Biochemist: The target is mouse transcriptional adaptor 2-like, possibly just one domain of it: GSSGSSGIDSGLSPSVLMASNSGRRSAPPLNLTGLPGTEKLNEKEKELCQVVRLVPGAYLEYKSALLNECHKQGGLRLAQARALIKIDVNKTRKIYDFLIREGYITKA

The starting binder is a nanobody, numbered sequentially along its chain: QVQLVESGGGLVQAGGSLRLSCAASGFTTSIDYMAWYRQAPGKEREWVAAITSYRGSTKYADSVKGRFTISRDNAKNTVYLQMNSLKPEDTAVYYCYVISSGKYWGQGTQVTVSA

Predicted structure:
Amino acid sequence: GSSGSSGIDSGLSPSVLMASNSGRRSAPPLNLTGLPGTEKLNEKEKELCQVVRLVPGAYLEYKSALLNECHKQGGLRLAQARALIKIDVNKTRKIYDFLIREGYITKA
Amino acid sequence: QVQLVESGGGLVQAGGSLRLSCAASGFTTSIDYMAWYRQAPGKEREWVAAITSYRGSTKYADSVKGRFTISRDNAKNTVYLQMNSLKPEDTAVYYCYVISSGKYWGQGTQVTVSA
């Protein structure tokens, strides 16, 4: 049978997403070159770190904390994620939503 | 293709020790999270211990803290659960759980602790 396509094949890049159509856009994507921990990220995680401007090592620490707590208690609420990784609440939400979407954790 | 093979279960007297192993094979992406769960007869499956691949962070259920130790061999993609000072209430089927590109469960290995 045909292989399932992922649905995204246009090659959307961080620069295209960040630079779209001018305006006062957010800061450019974080350059991950040479940052410790980058080699442990898959492509979607690299994109997350670039766009949200997360240092890979810090992201990996946050991921570990959320994975452990989620699977210890059978789900994780956003408020609990905020209490665990105590960084900017918008970044916490983006990490939490990403981890839910990618199947690493489940909502409580 | 993905396989999780648990081993090391058996019958042991209270106060004894067992070491469980879970060998993970067939993974083409990195393993992010490895854990042990257990299920006693008539009870729900409960989380026991976990270890992440990054920095080897470990966590334990309160009921086993100080008696069980989770560890891993990254070269073999194998996780271990050293169980010391076993009690009859530790009797259960123990399951390996892995998160990588998906969520995977092992077949389980029986641990029976007799008085």

Where does it sit?

Structural biologist: On a mostly helical surface comprising the target's K40, G57, L60, E61, K63, S64, L67, N68, E69, H71 and K72, plus loop residues G103, Y104 and T106. Every structure here, and every gain, loss or tie in binding, is a computational estimate rather than a measurement. Each variant is compared with the template, the best design up to that point.

Biochemist: A colleague expects the binder's I99L variant to bind more poorly than the starting design. Is that so?

Structural biologist: No, it is predicted to bind more strongly. In CDR3, isoleucine touches the target's H71 and Y104. Leucine keeps only Y104, while the binder's Y97 gains a hydrogen bond to H71. Moving the branch farther from the backbone may let that pair settle together. I99L enters the template.

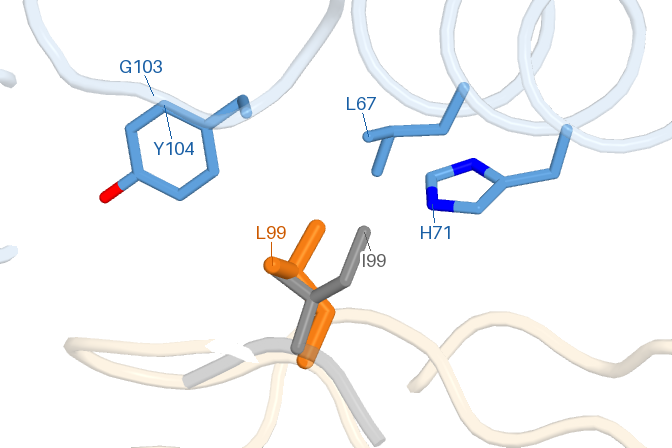
I99L near the target's L67, H71, G103 and Y104, with the old side chain gray, the new one orange and target residues blue. Throughout, dashed lines are the polar contacts of just the one model drawn; a bond that most other predictions lack is treated as absent in the text.

Biochemist: Does S100T weaken predicted binding?

Structural biologist: Yes, greatly. This CDR3 serine only grazes the target's Y104, yet with threonine the complex cannot be placed reliably. So faint a contact doesn't explain the loss, though the extra methyl might disturb the loop. Serine stays.

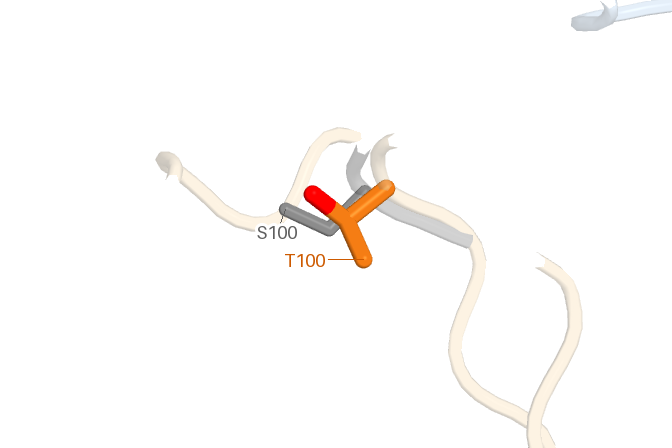
S100T, with no target residue close enough to be drawn.

Biochemist: Weaker or stronger in the predictions: the binder with Y54P?

Structural biologist: Much weaker. The CDR2 tyrosine lies against the target's K40, G57, L60 and E61, and no dependable arrangement emerges with proline. Proline probably cannot span that patch, and it also constrains the backbone. We keep tyrosine.

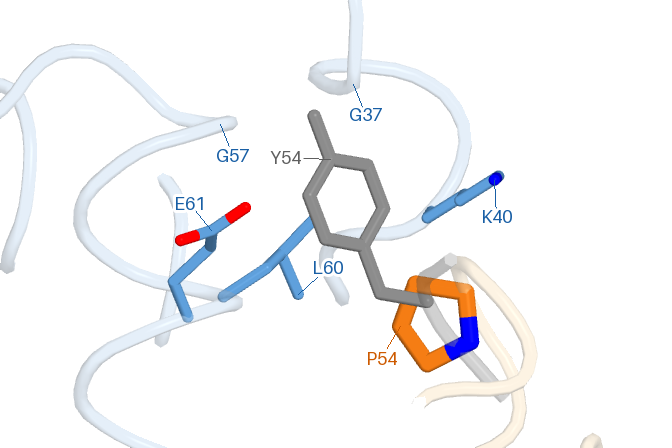
Y54P beside the target's K40, G57, L60 and E61.

Biochemist: Is my colleague right to expect poorer binding from D32V?

Structural biologist: Yes, far poorer in the model. The aspartate, in CDR1, forms a salt bridge with the target's K63 and touches Y104, although it also sits near the like-charged E45. Valine leaves the docking uncertain. Removing any repulsion apparently cannot repay the lost charge pair, so aspartate remains.

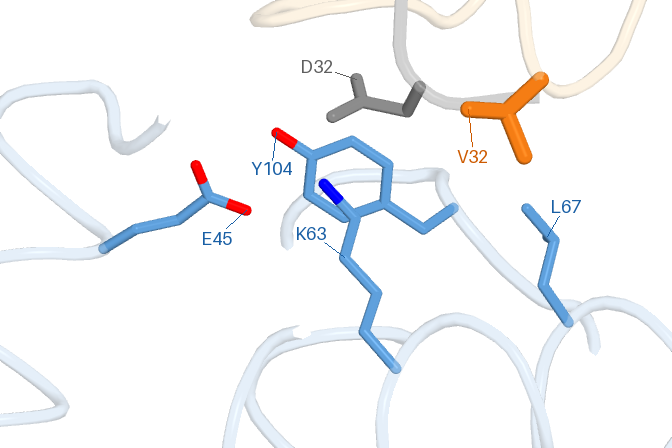
D32V among the target's E45, K63, L67 and Y104.

Biochemist: Does Y97D reduce the computed affinity?

Structural biologist: Yes, sharply. This CDR3 tyrosine both rests against the target's H71 and hydrogen-bonds to it. Aspartate can accept hydrogen bonds, but is probably too short and lacks the broad face of a ring. It yields no trustworthy complex, and the template is unchanged.

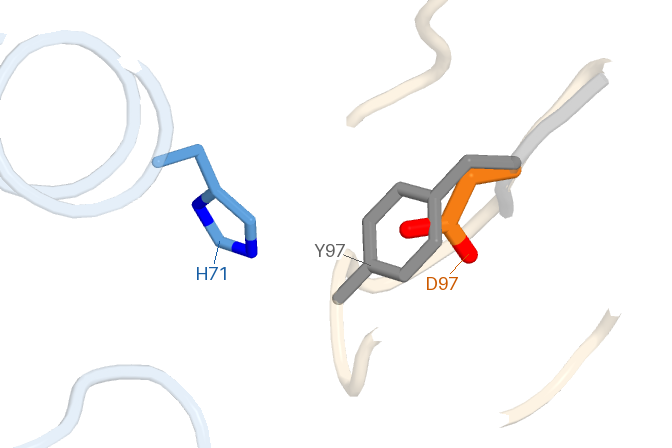
Y97D near the target's H71, with the variant laid onto the earlier design's pose.

Biochemist: And with Y97L, is predicted binding weaker or stronger?

Structural biologist: Far weaker. Leucine offers hydrophobic bulk in place of the ring and hydroxyl that meet the target's H71, but its binding geometry is unresolved. Hydrophobicity alone seems insufficient here, and tyrosine stays.

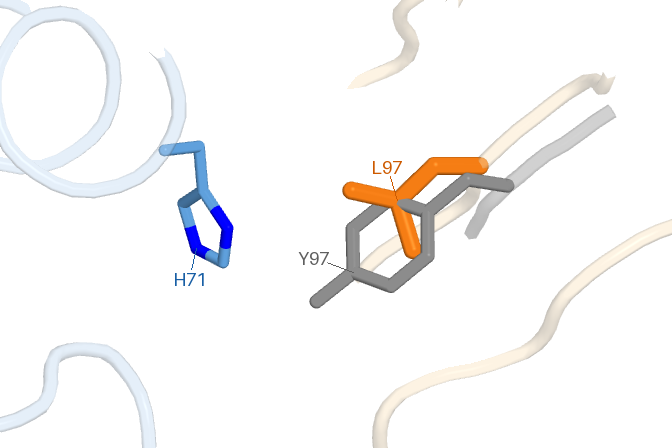
Y97L next to the target's H71.

Biochemist: My colleague suspects that Y33S binds less well than the template. What is your opinion?

Structural biologist: The prediction is that it binds better. The CDR1 tyrosine touches the target's L67, N68 and H71, whereas serine simply hydrogen-bonds to H71. The binder's Y37 gains a hydrogen bond and packing with that histidine, and its A50 now touches it too, though its Y97 loses a hydrogen bond there. Removing the large ring may let H71 nestle closer to the nanobody. Y33S is carried forward.

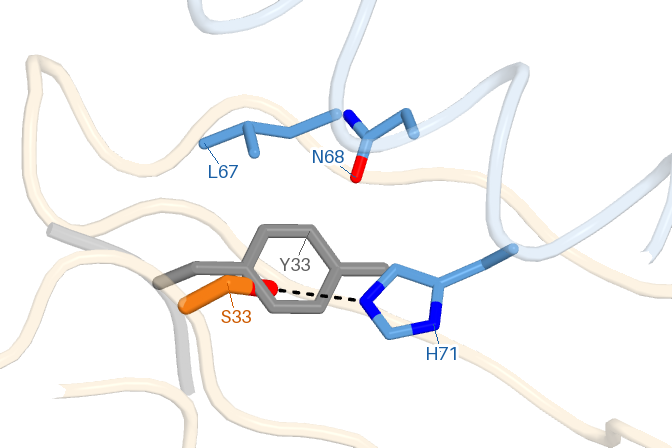
Y33S facing the target's L67, N68 and H71.

Biochemist: Do S57T and L99Q together weaken modelled binding?

Structural biologist: Yes, severely. In the template, CDR2's S57 hydrogen-bonds to the target's N68, including through backbone, and the binder's L99 leans on the target's Y104. The double variant has no convincing placement. Polar glutamine may suit that aromatic neighbor poorly, or threonine may crowd its loop, but this variant cannot separate the two. Neither is kept.

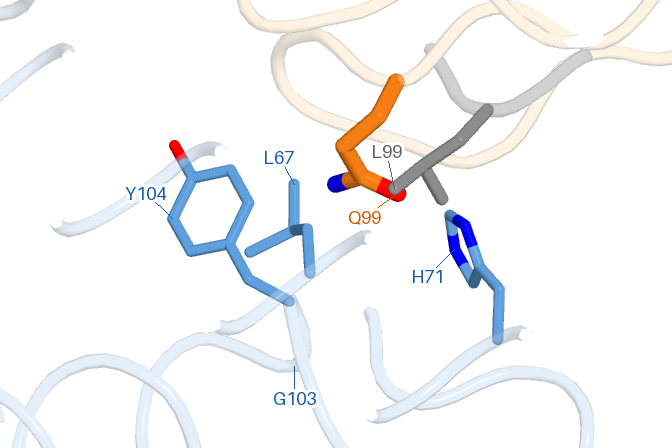
L99Q, one of the paired replacements, near the target's L67, H71, G103 and Y104.

Biochemist: Should we expect weaker or stronger binding with Y97S?

Structural biologist: Much weaker, by the predictions, and the docking becomes unreliable. In this template the binder's Y97 touches the target's H71 without a hydrogen bond, so the ring itself seems valuable. That fits aspartate, leucine and serine all faring badly. Tyrosine is retained.

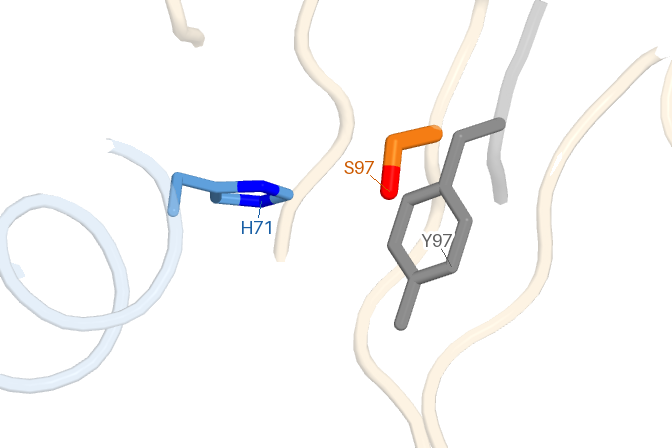
Y97S alongside the target's H71.

Biochemist: Is Y54W expected to bind more poorly, as my colleague thinks?

Structural biologist: Your colleague is right: the predicted drop is large. Tyrosine here contacts the target's K40, L60 and E61, while tryptophan finds no well-defined fit. Taken with proline, this suggests the patch needs a particular size and shape, and aromatic character is not enough. The template keeps Y54.

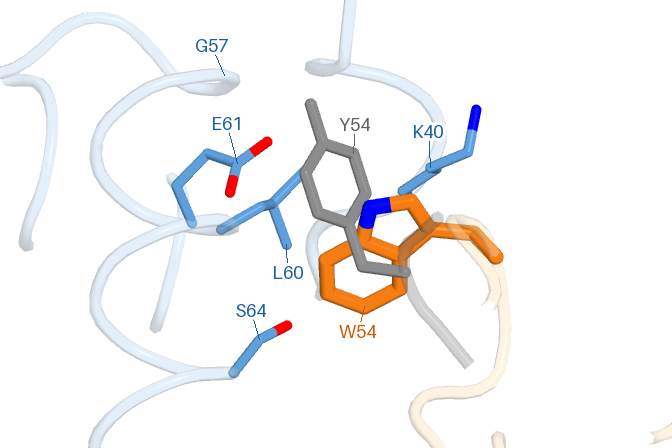
Y54W by the target's K40, G57, L60, E61 and S64, with the variant laid onto the earlier design's pose.

Biochemist: Does S57Y weaken binding in the model?

Structural biologist: No, it is predicted to strengthen it. Tyrosine preserves the backbone hydrogen bond to the target's N68 and gives up serine's other bond there. It reaches across the target's S64 and E61, touching both and hydrogen-bonding to E61. The binder's T52 loses its hydrogen bond to S64 and its contact with the target's L67, while the binder's D32 lies closer against the target's K63 but also nears E45. The longer reach along the helix plausibly outweighs the costs, and S57Y joins the template.

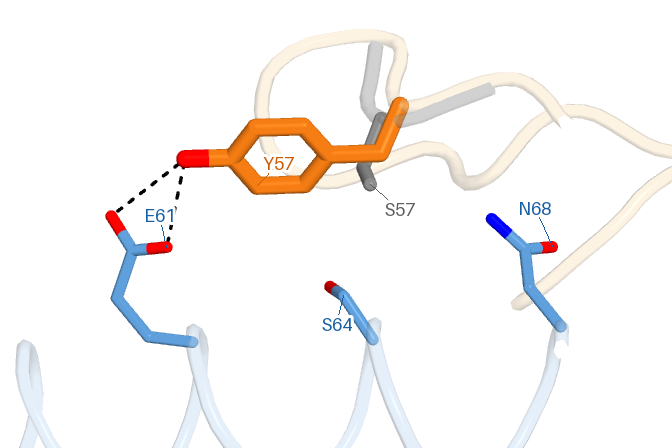
S57Y with the target's E61, S64 and N68.

Biochemist: Weaker or stronger, as computed: S33L combined with G56D?

Structural biologist: Stronger. Leucine exchanges serine's hydrogen bond to the target's H71 for nonpolar contact with both L67 and H71. The binder's Y97 regains its hydrogen bond to H71, while its Y37 loses its grip there and its D32 loses some packing with the target's K63. Position 56, in CDR2, has no lasting target contact as glycine or aspartate. Leucine may fill the space without a ring's bulk, but aspartate could act through loop shape or charge, so neither gets sole credit. Both go forward.

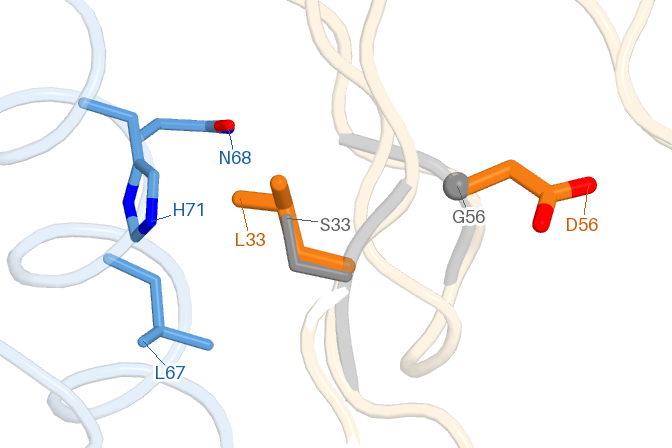
S33L and G56D, with the target's L67, N68 and H71 drawn.

Biochemist: My colleague expects L33Y with Y57R to bind more poorly than the template. Do you agree?

Structural biologist: Yes, it is predicted to be much weaker. Y33 keeps leucine's contacts and adds packing and a hydrogen bond with the target's N68, and the binder's Y37 bonds to the backbone of the target's H71. R57 forms a salt bridge with the target's E61, but loses tyrosine's packing and its backbone bond to N68. The binder's K59 also loses its salt bridge to the target's E69 and its contact with the like-charged K72. The new bonds may come at the expense of overall fit, though neither replacement can be blamed alone. Both are dropped.

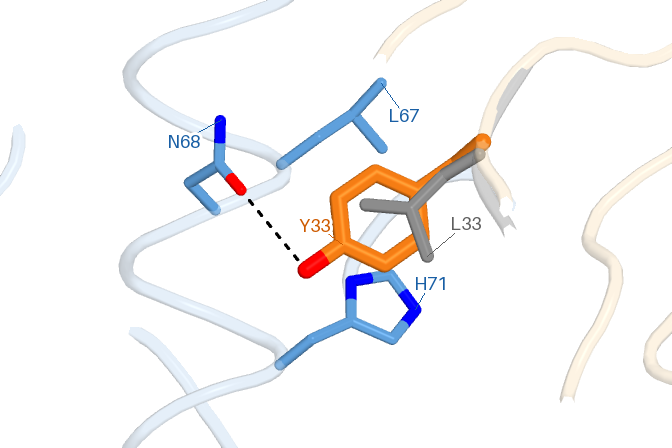
L33Y, one of the paired replacements, against the target's L67, N68 and H71.

Biochemist: Does D32G lower the predicted affinity?

Structural biologist: Yes, considerably. Glycine has no side chain to pair with the target's K63 or touch Y104, and the binder's position becomes uncertain. As with valine, the missing negative charge is a likely cause, perhaps compounded by a looser loop. Aspartate stays.

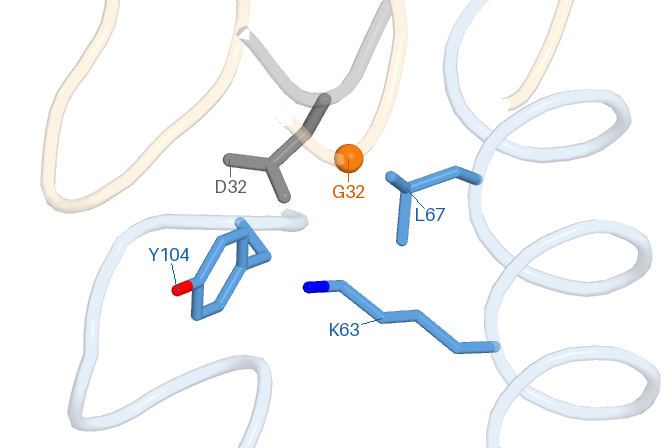
D32G near the target's K63, L67 and Y104.

Biochemist: Is the binder with Y57T predicted to be weaker or stronger?

Structural biologist: Weaker. Threonine holds the backbone hydrogen bond to the target's N68, but loses the packing with E61 and S64 and the hydrogen bond to E61. The binder's T52 recovers its contacts with the target's S64 and L67, apparently without making up the difference. This supports the value of the ring's reach, and Y57 remains.

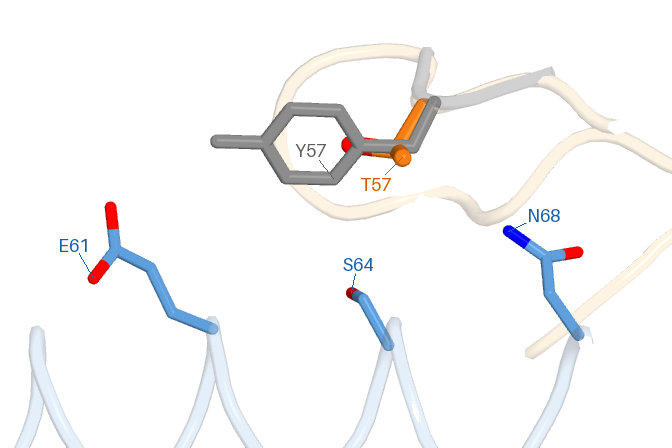
Y57T by the target's E61, S64 and N68.

Biochemist: Is it true, as my colleague expects, that D32E binds more poorly?

Structural biologist: No, predicted binding is comparable. Glutamate keeps the salt bridge with the target's K63 and the contact with Y104, although it comes near the like-charged E45. Set against valine and glycine, this suggests that charge matters more than exact length. With no clear gain, the template keeps aspartate.

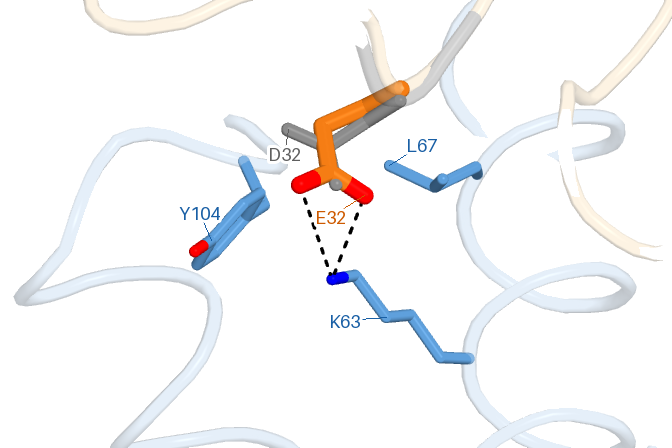
D32E beside the target's K63, L67 and Y104.

Biochemist: Which design comes out best overall?

Structural biologist: The one carrying Y33L, G56D, S57Y and I99L. It is predicted to bind far better than the starting nanobody, with a confidently modelled interface: QVQLVESGGGLVQAGGSLRLSCAASGFTTSIDLMAWYRQAPGKEREWVAAITSYRDYTKYADSVKGRFTISRDNAKNTVYLQMNSLKPEDTAVYYCYVLSSGKYWGQGTQVTVSA

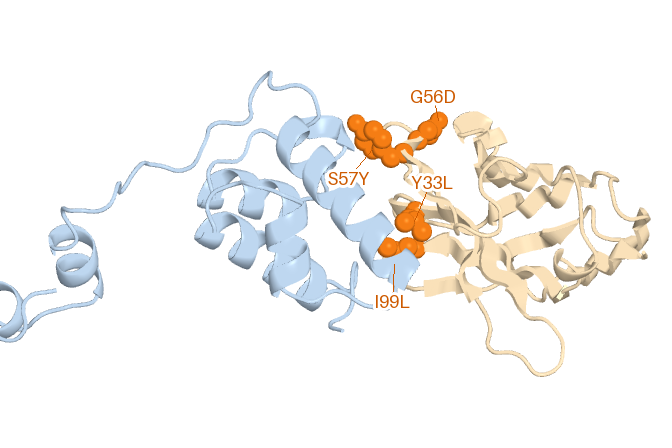
The whole final complex, with the target pale blue, the binder pale orange and side chains that differ from the start as orange spheres.

Biochemist: So what does this target want from a binder?

Structural biologist: The predictions favor an acidic side chain at binder position 32, facing the target's K63, and tyrosines at 54, 57 and 97. Y54 covers the target's K40, L60 and E61, Y57 reaches its E61 and S64, and Y97 meets its H71. They also favor leucine at binder position 99, against the target's Y104, and something smaller than tyrosine at 33, near the target's L67 and H71. The best design has leucine there, though its benefit is not separated from that of D56.

The binder's W47, T52, R55 and K59 complete the modelled interface, the last two forming salt bridges with the target's E61 and E69, but no variant tests them.

On the binder, the predictions argue against removing the charge at 32, losing the ring at 97, proline or tryptophan at 54, and threonine at 57 or 100. Glutamine at 99 and arginine at 57 are suspect, but appear only in paired replacements. Throughout, a side chain's fit with its neighbors seems to matter more than how many contacts it makes.